# Mutating a minibinder against a putative pterin-4-alpha-carbinolamine dehydratase

The target is a putative pterin-4-alpha-carbinolamine dehydratase from a Chitinivibrionales bacterium.

Target sequence: MSLAEKKCKPCEAGTPPLDEQQENELIEQLKGWHLNRQGKHKISKTFEFPGFLDAVRFVVELGHVAEAEGHHPDIHVYYNKVVVDLWTHKIGGLSENDFVMAAKADQINLAAARP

Starting binder: SKLEFERDGDNLFTVTFTIPYDGDESTITISLDPEDDEELAEEFKELFEELSGDMDFSEFLDALLDVVEKYEAANQ

Predicted starting complex, target first:
Amino acid sequence: MSLAEKKCKPCEAGTPPLDEQQENELIEQLKGWHLNRQGKHKISKTFEFPGFLDAVRFVVELGHVAEAEGHHPDIHVYYNKVVVDLWTHKIGGLSENDFVMAAKADQINLAAARP
Amino acid sequence: SKLEFERDGDNLFTVTFTIPYDGDESTITISLDPEDDEELAEEFKELFEELSGDMDFSEFLDALLDVVEKYEAANQ
Repeated sequence: MSLAEKKCKPCEAGTPPLDEQQENELIEQLKGWHLNRQGKHKISKTFEFPGFLDAVRFVVELGHVAEAEGHHPDIHVYYNKVVVDLWTHKIGGLSENDFVMAAKADQINLAAARP
Repeated sequence: SKLEFERDGDNLFTVTFTIPYDGDESTITISLDPEDDEELAEEFKELFEELSGDMDFSEFLDALLDVVEKYEAANQ
């Protein structure tokens, strides 16, 4: 089962964040995501679109997925660019949910790019 | 959930929607620079200034779609 096919799972406040080996194994399954370990560990990717309309449509679709999964990214839209930041605020670091959501965001982008 | 309008410097219009998340918050931030597309930035600002600051996430997503559809209709 690919990351994109998985479901996000509820995360308890006492759950430890992923360790660096787990982070490395999961990031290897993604393309173009940057893992930032300066401070709270998070993953980020910038998506670029032909225009603002395409960027907003991506955000809305990702918003629906986030609602269905119960796990919400931080999203920053700059005209035709969308920066998606993922980390699990409740545990102050990365969980598998962050990588599941990253894979789902990539699937939305791939679907939009197909003729 | 609360829609907030803020200006990030003199040249940007920023709309921030905040999603409550177990004693913390996730955000969606949309920043438009009038220098990139003045008409679009003004349409976006006018639409969001007329909305209640008290909306849920579904309403925010609908508002985003409304902005996109309104702009597309006016410029297609």

Every structure and binding outcome described here was computed, and none was measured.

## D22N + F57L

With D22N + F57L, predicted binding roughly matched the starting design, which remained the reference, or best design so far. The binder's loop residue D22 had formed a salt bridge with target K90, which neutral asparagine only grazed. In the binder's second helix, leucine kept F57's contact with target E67 but lost G63. Both losses appeared tolerable.

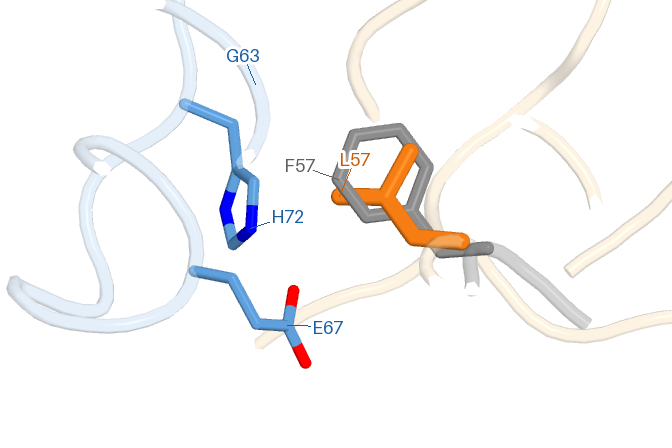
F57L beside target G63, E67 and H72, with the old side chain gray, the new one orange and target residues blue. Only one of the repeated predictions is pictured each time, with dashes for its possible hydrogen bonds; some don't hold up in repeat predictions, and the text doesn't count them.

## Y21T + T29Y + Y71W

Y21T + T29Y + Y71W left predicted affinity about level, and the reference stayed. Shortening the binder's loop residue Y21 removed a hydrogen bond to target H71, while tryptophan in the second helix scarcely reached target L53, where Y71 had rested. On the binder's third strand, Y29 kept the backbone hydrogen bonds to target I75 and V77 and added packing against H76. Gains and losses may have cancelled.

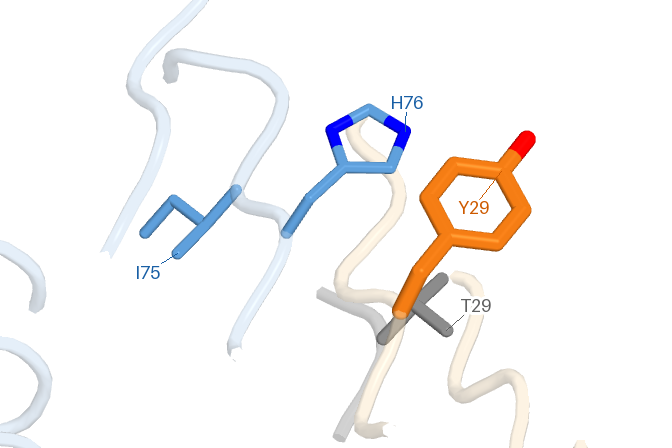
T29Y with target I75 and H76.

## D22S + F57Y

Compared with the reference, D22S + F57Y ranked higher for predicted binding and took its place. Serine gave up the salt bridge to target K90. Tyrosine kept the ring contacts with target G63 and E67 and also reached H72, while binder S58 gained a hydrogen bond to E67. The tyrosine's longer reach is a plausible cause, though neither mutation was tested alone.

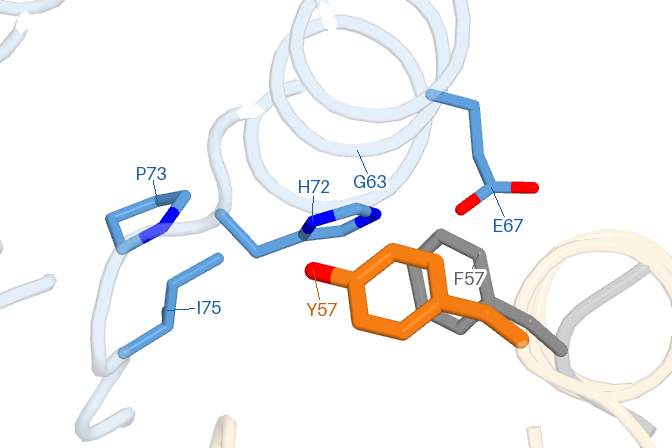
F57Y among target G63, E67, H72, P73 and I75.

## E25R + S58T

Carrying E25R + S58T, the binder was predicted to bind more readily and became the new reference. Position 25, on the third strand, only brushed target D74 and H89 before and after. T58 lost serine's hydrogen bond to target E67, and binder D36 gained one to target Y79. Reversing a charge near acidic D74 might have helped, but the contacts offered no clear explanation.

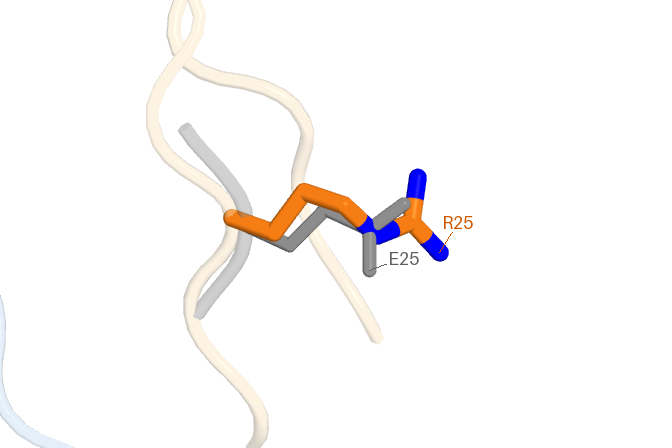
E25R, with no target residue near enough to be drawn.

## R7Q + D37I + L64A

R7Q + D37I + L64A was a large predicted setback and was dropped. Binder positions 7, in the first strand, and 37, in a loop, had no stable target contact either way. L64 in the second helix had covered target V56 and V60, and alanine reached neither. Uncovering that hydrophobic patch probably hurt, although the other mutations could have affected the binder's fold.

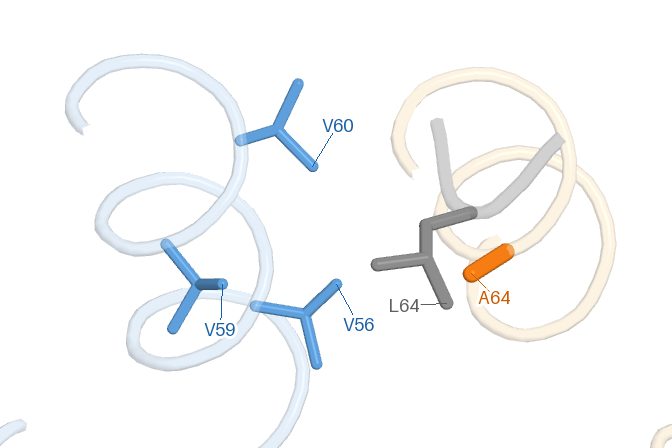
L64A opposite target V56, V59 and V60.

## F13Y + I19E

After F13Y + I19E, the reference was still the better predicted binder. Both positions lie on the binder's second strand, where residue 13 made no lasting target contact. I19 had leaned against target H72, and glutamate hydrogen-bonded to it instead, while binder S26 lost its bond to the target's P73 backbone. A charged group is costly to strip of water, so the new bond may not have repaid the lost packing.

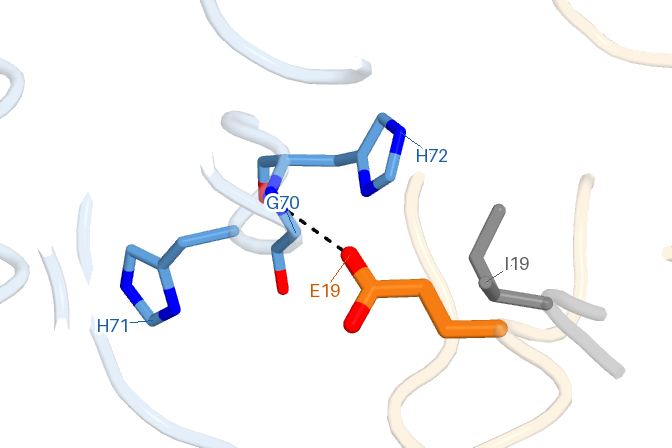
I19E near target G70, H71 and H72.

## I30Q + F44L

Predicted affinity fell sharply with I30Q + F44L, and the pair was discarded. Glutamine on the third strand still touched target F52 and V77, but placed a polar amide where isoleucine had matched their oily surfaces. In the binder's first helix, leucine lost F44's contacts with target F52 and V56. Binder L32 also left F52, suggesting that the whole hydrophobic cluster had loosened.

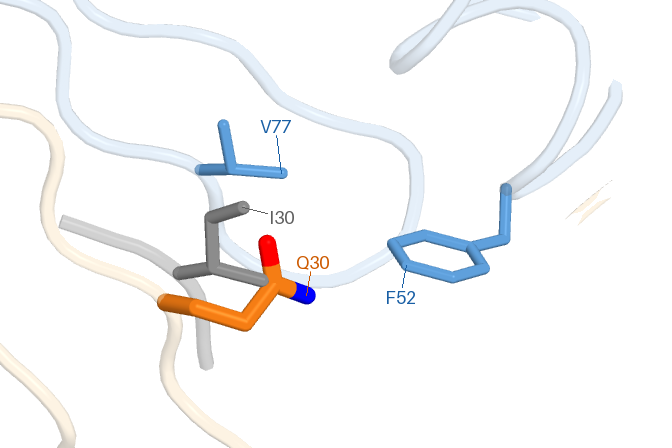
I30Q with target F52 and V77.

## R25H + T29F

Set against the reference, R25H + T29F ranked lower for predicted binding. Histidine, like arginine, only skimmed target D74 and H89. F29 kept the backbone pairing and lay against target H76 and Y78, but could not make threonine's hydrogen bond to H76. Since tyrosine had been tolerated here in an earlier background, the ring may not have been the problem, and losing arginine's charge could have contributed.

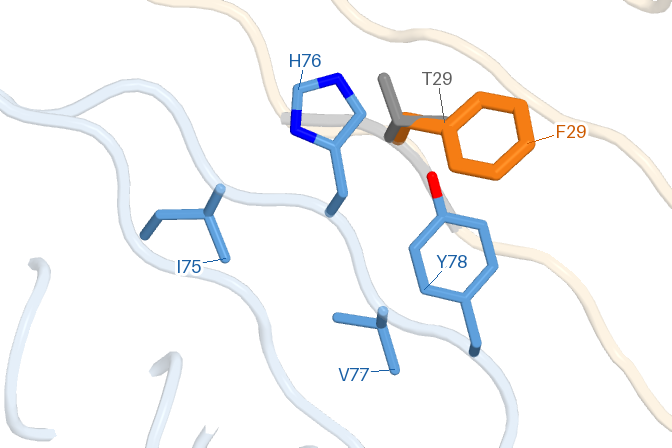
T29F alongside target I75, H76, V77 and Y78.

## D36F + D62S

D36F + D62S was a step back in predicted binding and was not kept. The binder's loop residue D36 had both touched and hydrogen-bonded to target Y79, whereas phenylalanine hardly met it. In the second helix, serine lost D62's faint contact with target H64. The bulky ring apparently gave little in return for the missing bond.

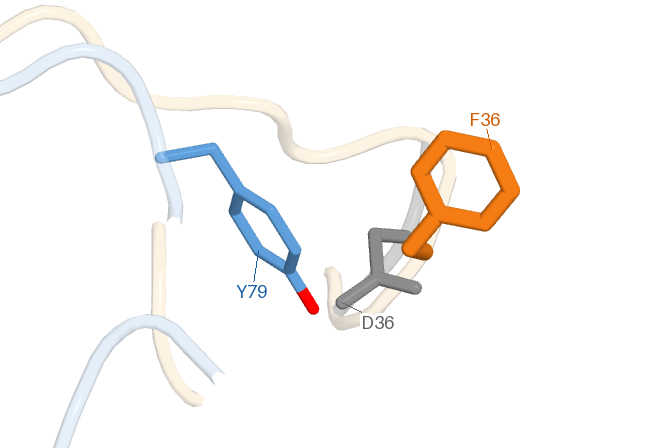
D36F next to target Y79.

## I19A + L32R + D36N

With I19A + L32R + D36N, the binder was expected to bind far less readily, so the reference held. Alanine lost I19's contact with target H72, and asparagine lost D36's hydrogen bond to target Y79. In the loop after the third strand, arginine still touched target F52, but brought a charge to a hydrophobic site that leucine had filled. Any of the three could have contributed.

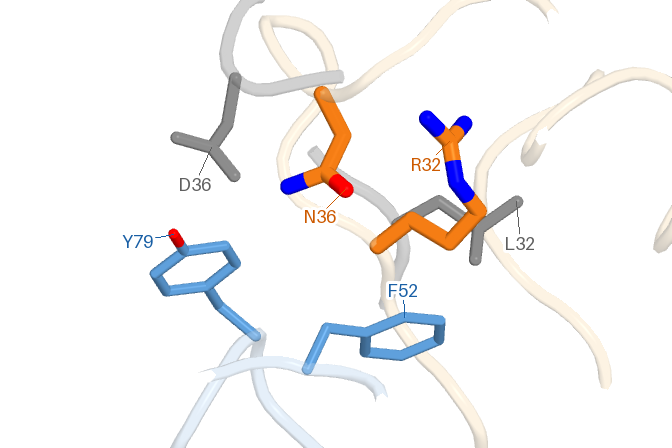
D36N and L32R with target F52 and Y79.

## I28A + D33F + L40I

I28A + D33F + L40I was outperformed by the reference in predicted binding. The binder shifted on the target. Its loop residue 33 went from touching target Y79 to contacting Y78 and pairing with the V77 and Y79 backbone, while third-strand position 28 traded a faint I75 contact for H72. I40 in the first helix kept leucine's contacts with target F52 and L53. Binder S26 and T27 lost hydrogen bonds, so the shifted strand pairing may have fitted less well.

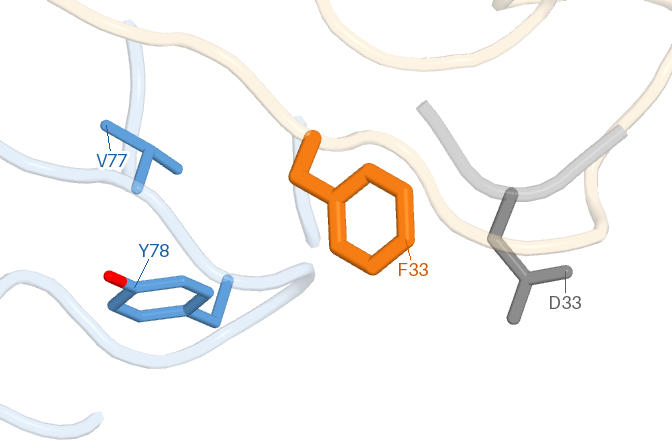
D33F with target V77 and Y78, the old binder overlaid on the new pose.

## L40F + Y71F

Predicted affinity declined steeply with L40F + Y71F, which was set aside. F71 still rested on target L53, as tyrosine had. F40 kept target F52 but lost L53, and neighboring binder F44 came away from both F52 and V56. A ring at position 40 may have crowded a cluster that leucine fitted well.

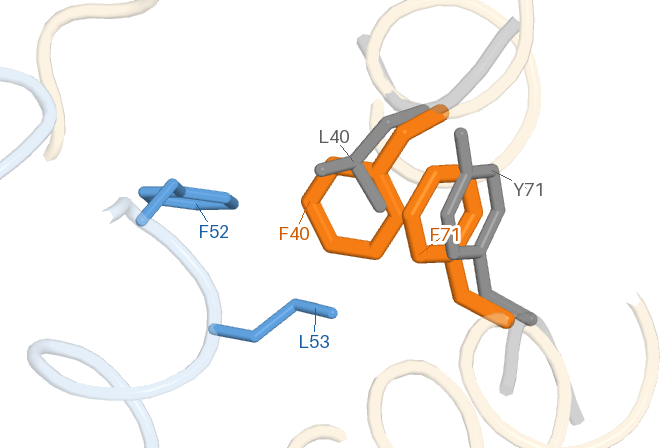
L40F and Y71F with target F52 and L53.

## S31Y + E35R + D36I

S31Y + E35R + D36I ranked above the reference for predicted binding and replaced it. At the end of the third strand, Y31 kept serine's contact with target Y78 and its backbone bond to V77, though not the one to Y79. In the following loop, R35 reached target Y79, where glutamate had made no stable contact. I36 exchanged aspartate's hydrogen bond for packing against both F52 and Y79. Unlike the earlier phenylalanine, this compact branched side chain seemed to fit, though the credit belongs to the trio.

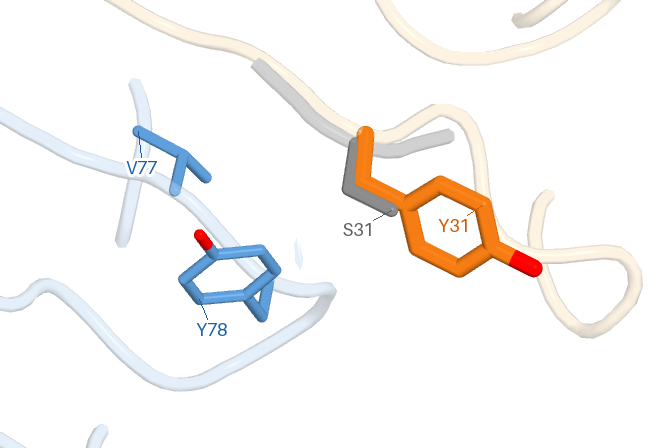
S31Y beside target V77 and Y78.

## S22D + L32F + E69N

Given S22D + L32F + E69N, the binder was predicted to bind much less readily, and the reference stood. Aspartate restored the salt bridge to target K90, and N69 in the second helix hydrogen-bonded to target R57, which glutamate had only grazed. F32 contacted target F52 as leucine had, while binder T29 lost its bond to target H76. The contacts did not explain so large a drop, although a ring at 32 may have crowded the site.

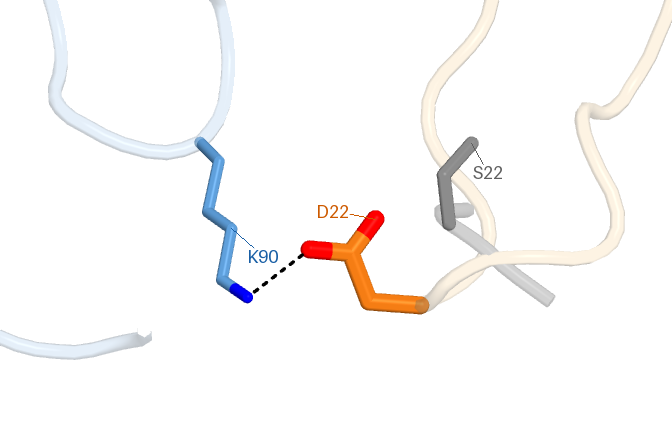
S22D with target K90.

## S26A + E69N

S26A + E69N was about a wash in predicted binding and was not carried forward. On the third strand, alanine kept serine's contact with target H72 but lost its hydrogen bond to the P73 backbone. N69 again bonded to target R57. Either these bonds offset each other or neither mattered much, which made E69N a less likely cause of the previous drop.

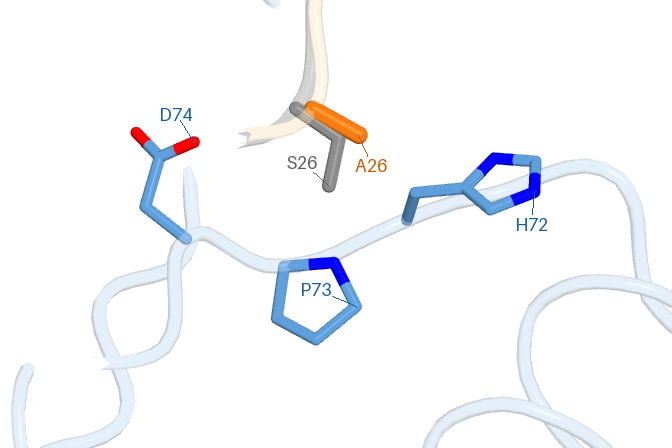
S26A near target H72, P73 and D74.

## S22D + L64A + E69N

With S22D + L64A + E69N, the reference remained the stronger predicted binder. This time D22 and N69 only brushed target K90 and R57, much as the residues they replaced had. L64 had rested on target V60, which alanine scarcely reached. Both variants containing L64A fell behind, supporting a need for hydrophobic bulk there, though neither isolated it.

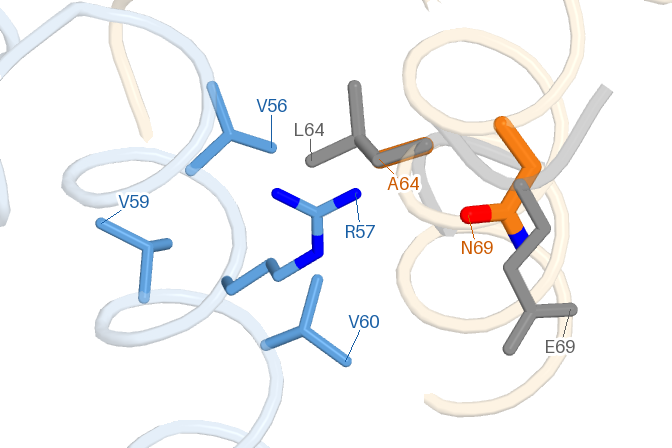
L64A and E69N opposite target V56, R57, V59 and V60.

## S22M + Y31I + I36S

Predicted affinity dropped with S22M + Y31I + I36S, and the mutations were not kept. Methionine found a new contact with target P10, and I31 added target Y79 to tyrosine's contacts with V77 and Y78. Serine, however, lost I36's packing against target F52 and Y79, and binder R35 left Y79 too. Detaching this loop probably outweighed the additions.

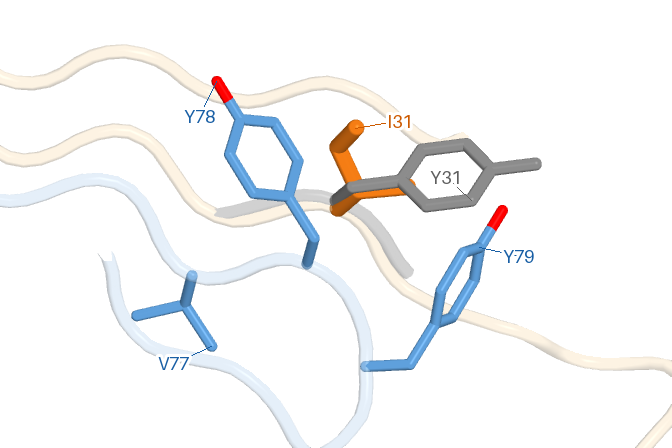
Y31I with target V77, Y78 and Y79.

## The resulting design

The best design carried D22S + E25R + S31Y + E35R + D36I + F57Y + S58T. Its predicted binding was far better than the start's, with a confidently modelled interface.

Final binder: SKLEFERDGDNLFTVTFTIPYSGDRSTITIYLDPRIDEELAEEFKELFEELSGDMDYTEFLDALLDVVEKYEAANQ

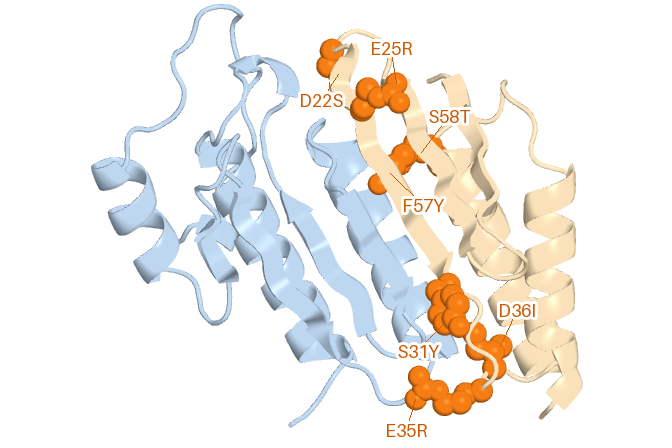
The final complex, with the target pale blue, the binder pale orange and side chains that differ from the start as orange spheres.

## What this target wants

The predictions favor a binder that pairs a strand with target D74 to V77, through the backbone of binder positions 27, 29 and 31, and covers the neighboring hydrophobic helix face. Around target F52, L53 and V56, they favor aliphatic I30, L32, I36 and L40 together with aromatic F44. The binder's second helix extends that cover with L61, L64 and L65 on target V60, and V68 and Y71 on L53, while binder E72 forms a salt bridge with target R57.

At the edges, the favored designs placed nonpolar I19 and aromatic Y57 against target H72, Y31 against Y78, and R35 and I36 against Y79. Because mutations always came in groups, these individual preferences remain inferences.

The predictions argue against shrinking binder residues 44 or 64, putting polar groups at 19, 30 or 32, and fitting phenylalanine into 32, 36 or 40. The salt bridge to target K90 appeared dispensable, and new hydrogen bonds did not make up for variants that disturbed the hydrophobic packing.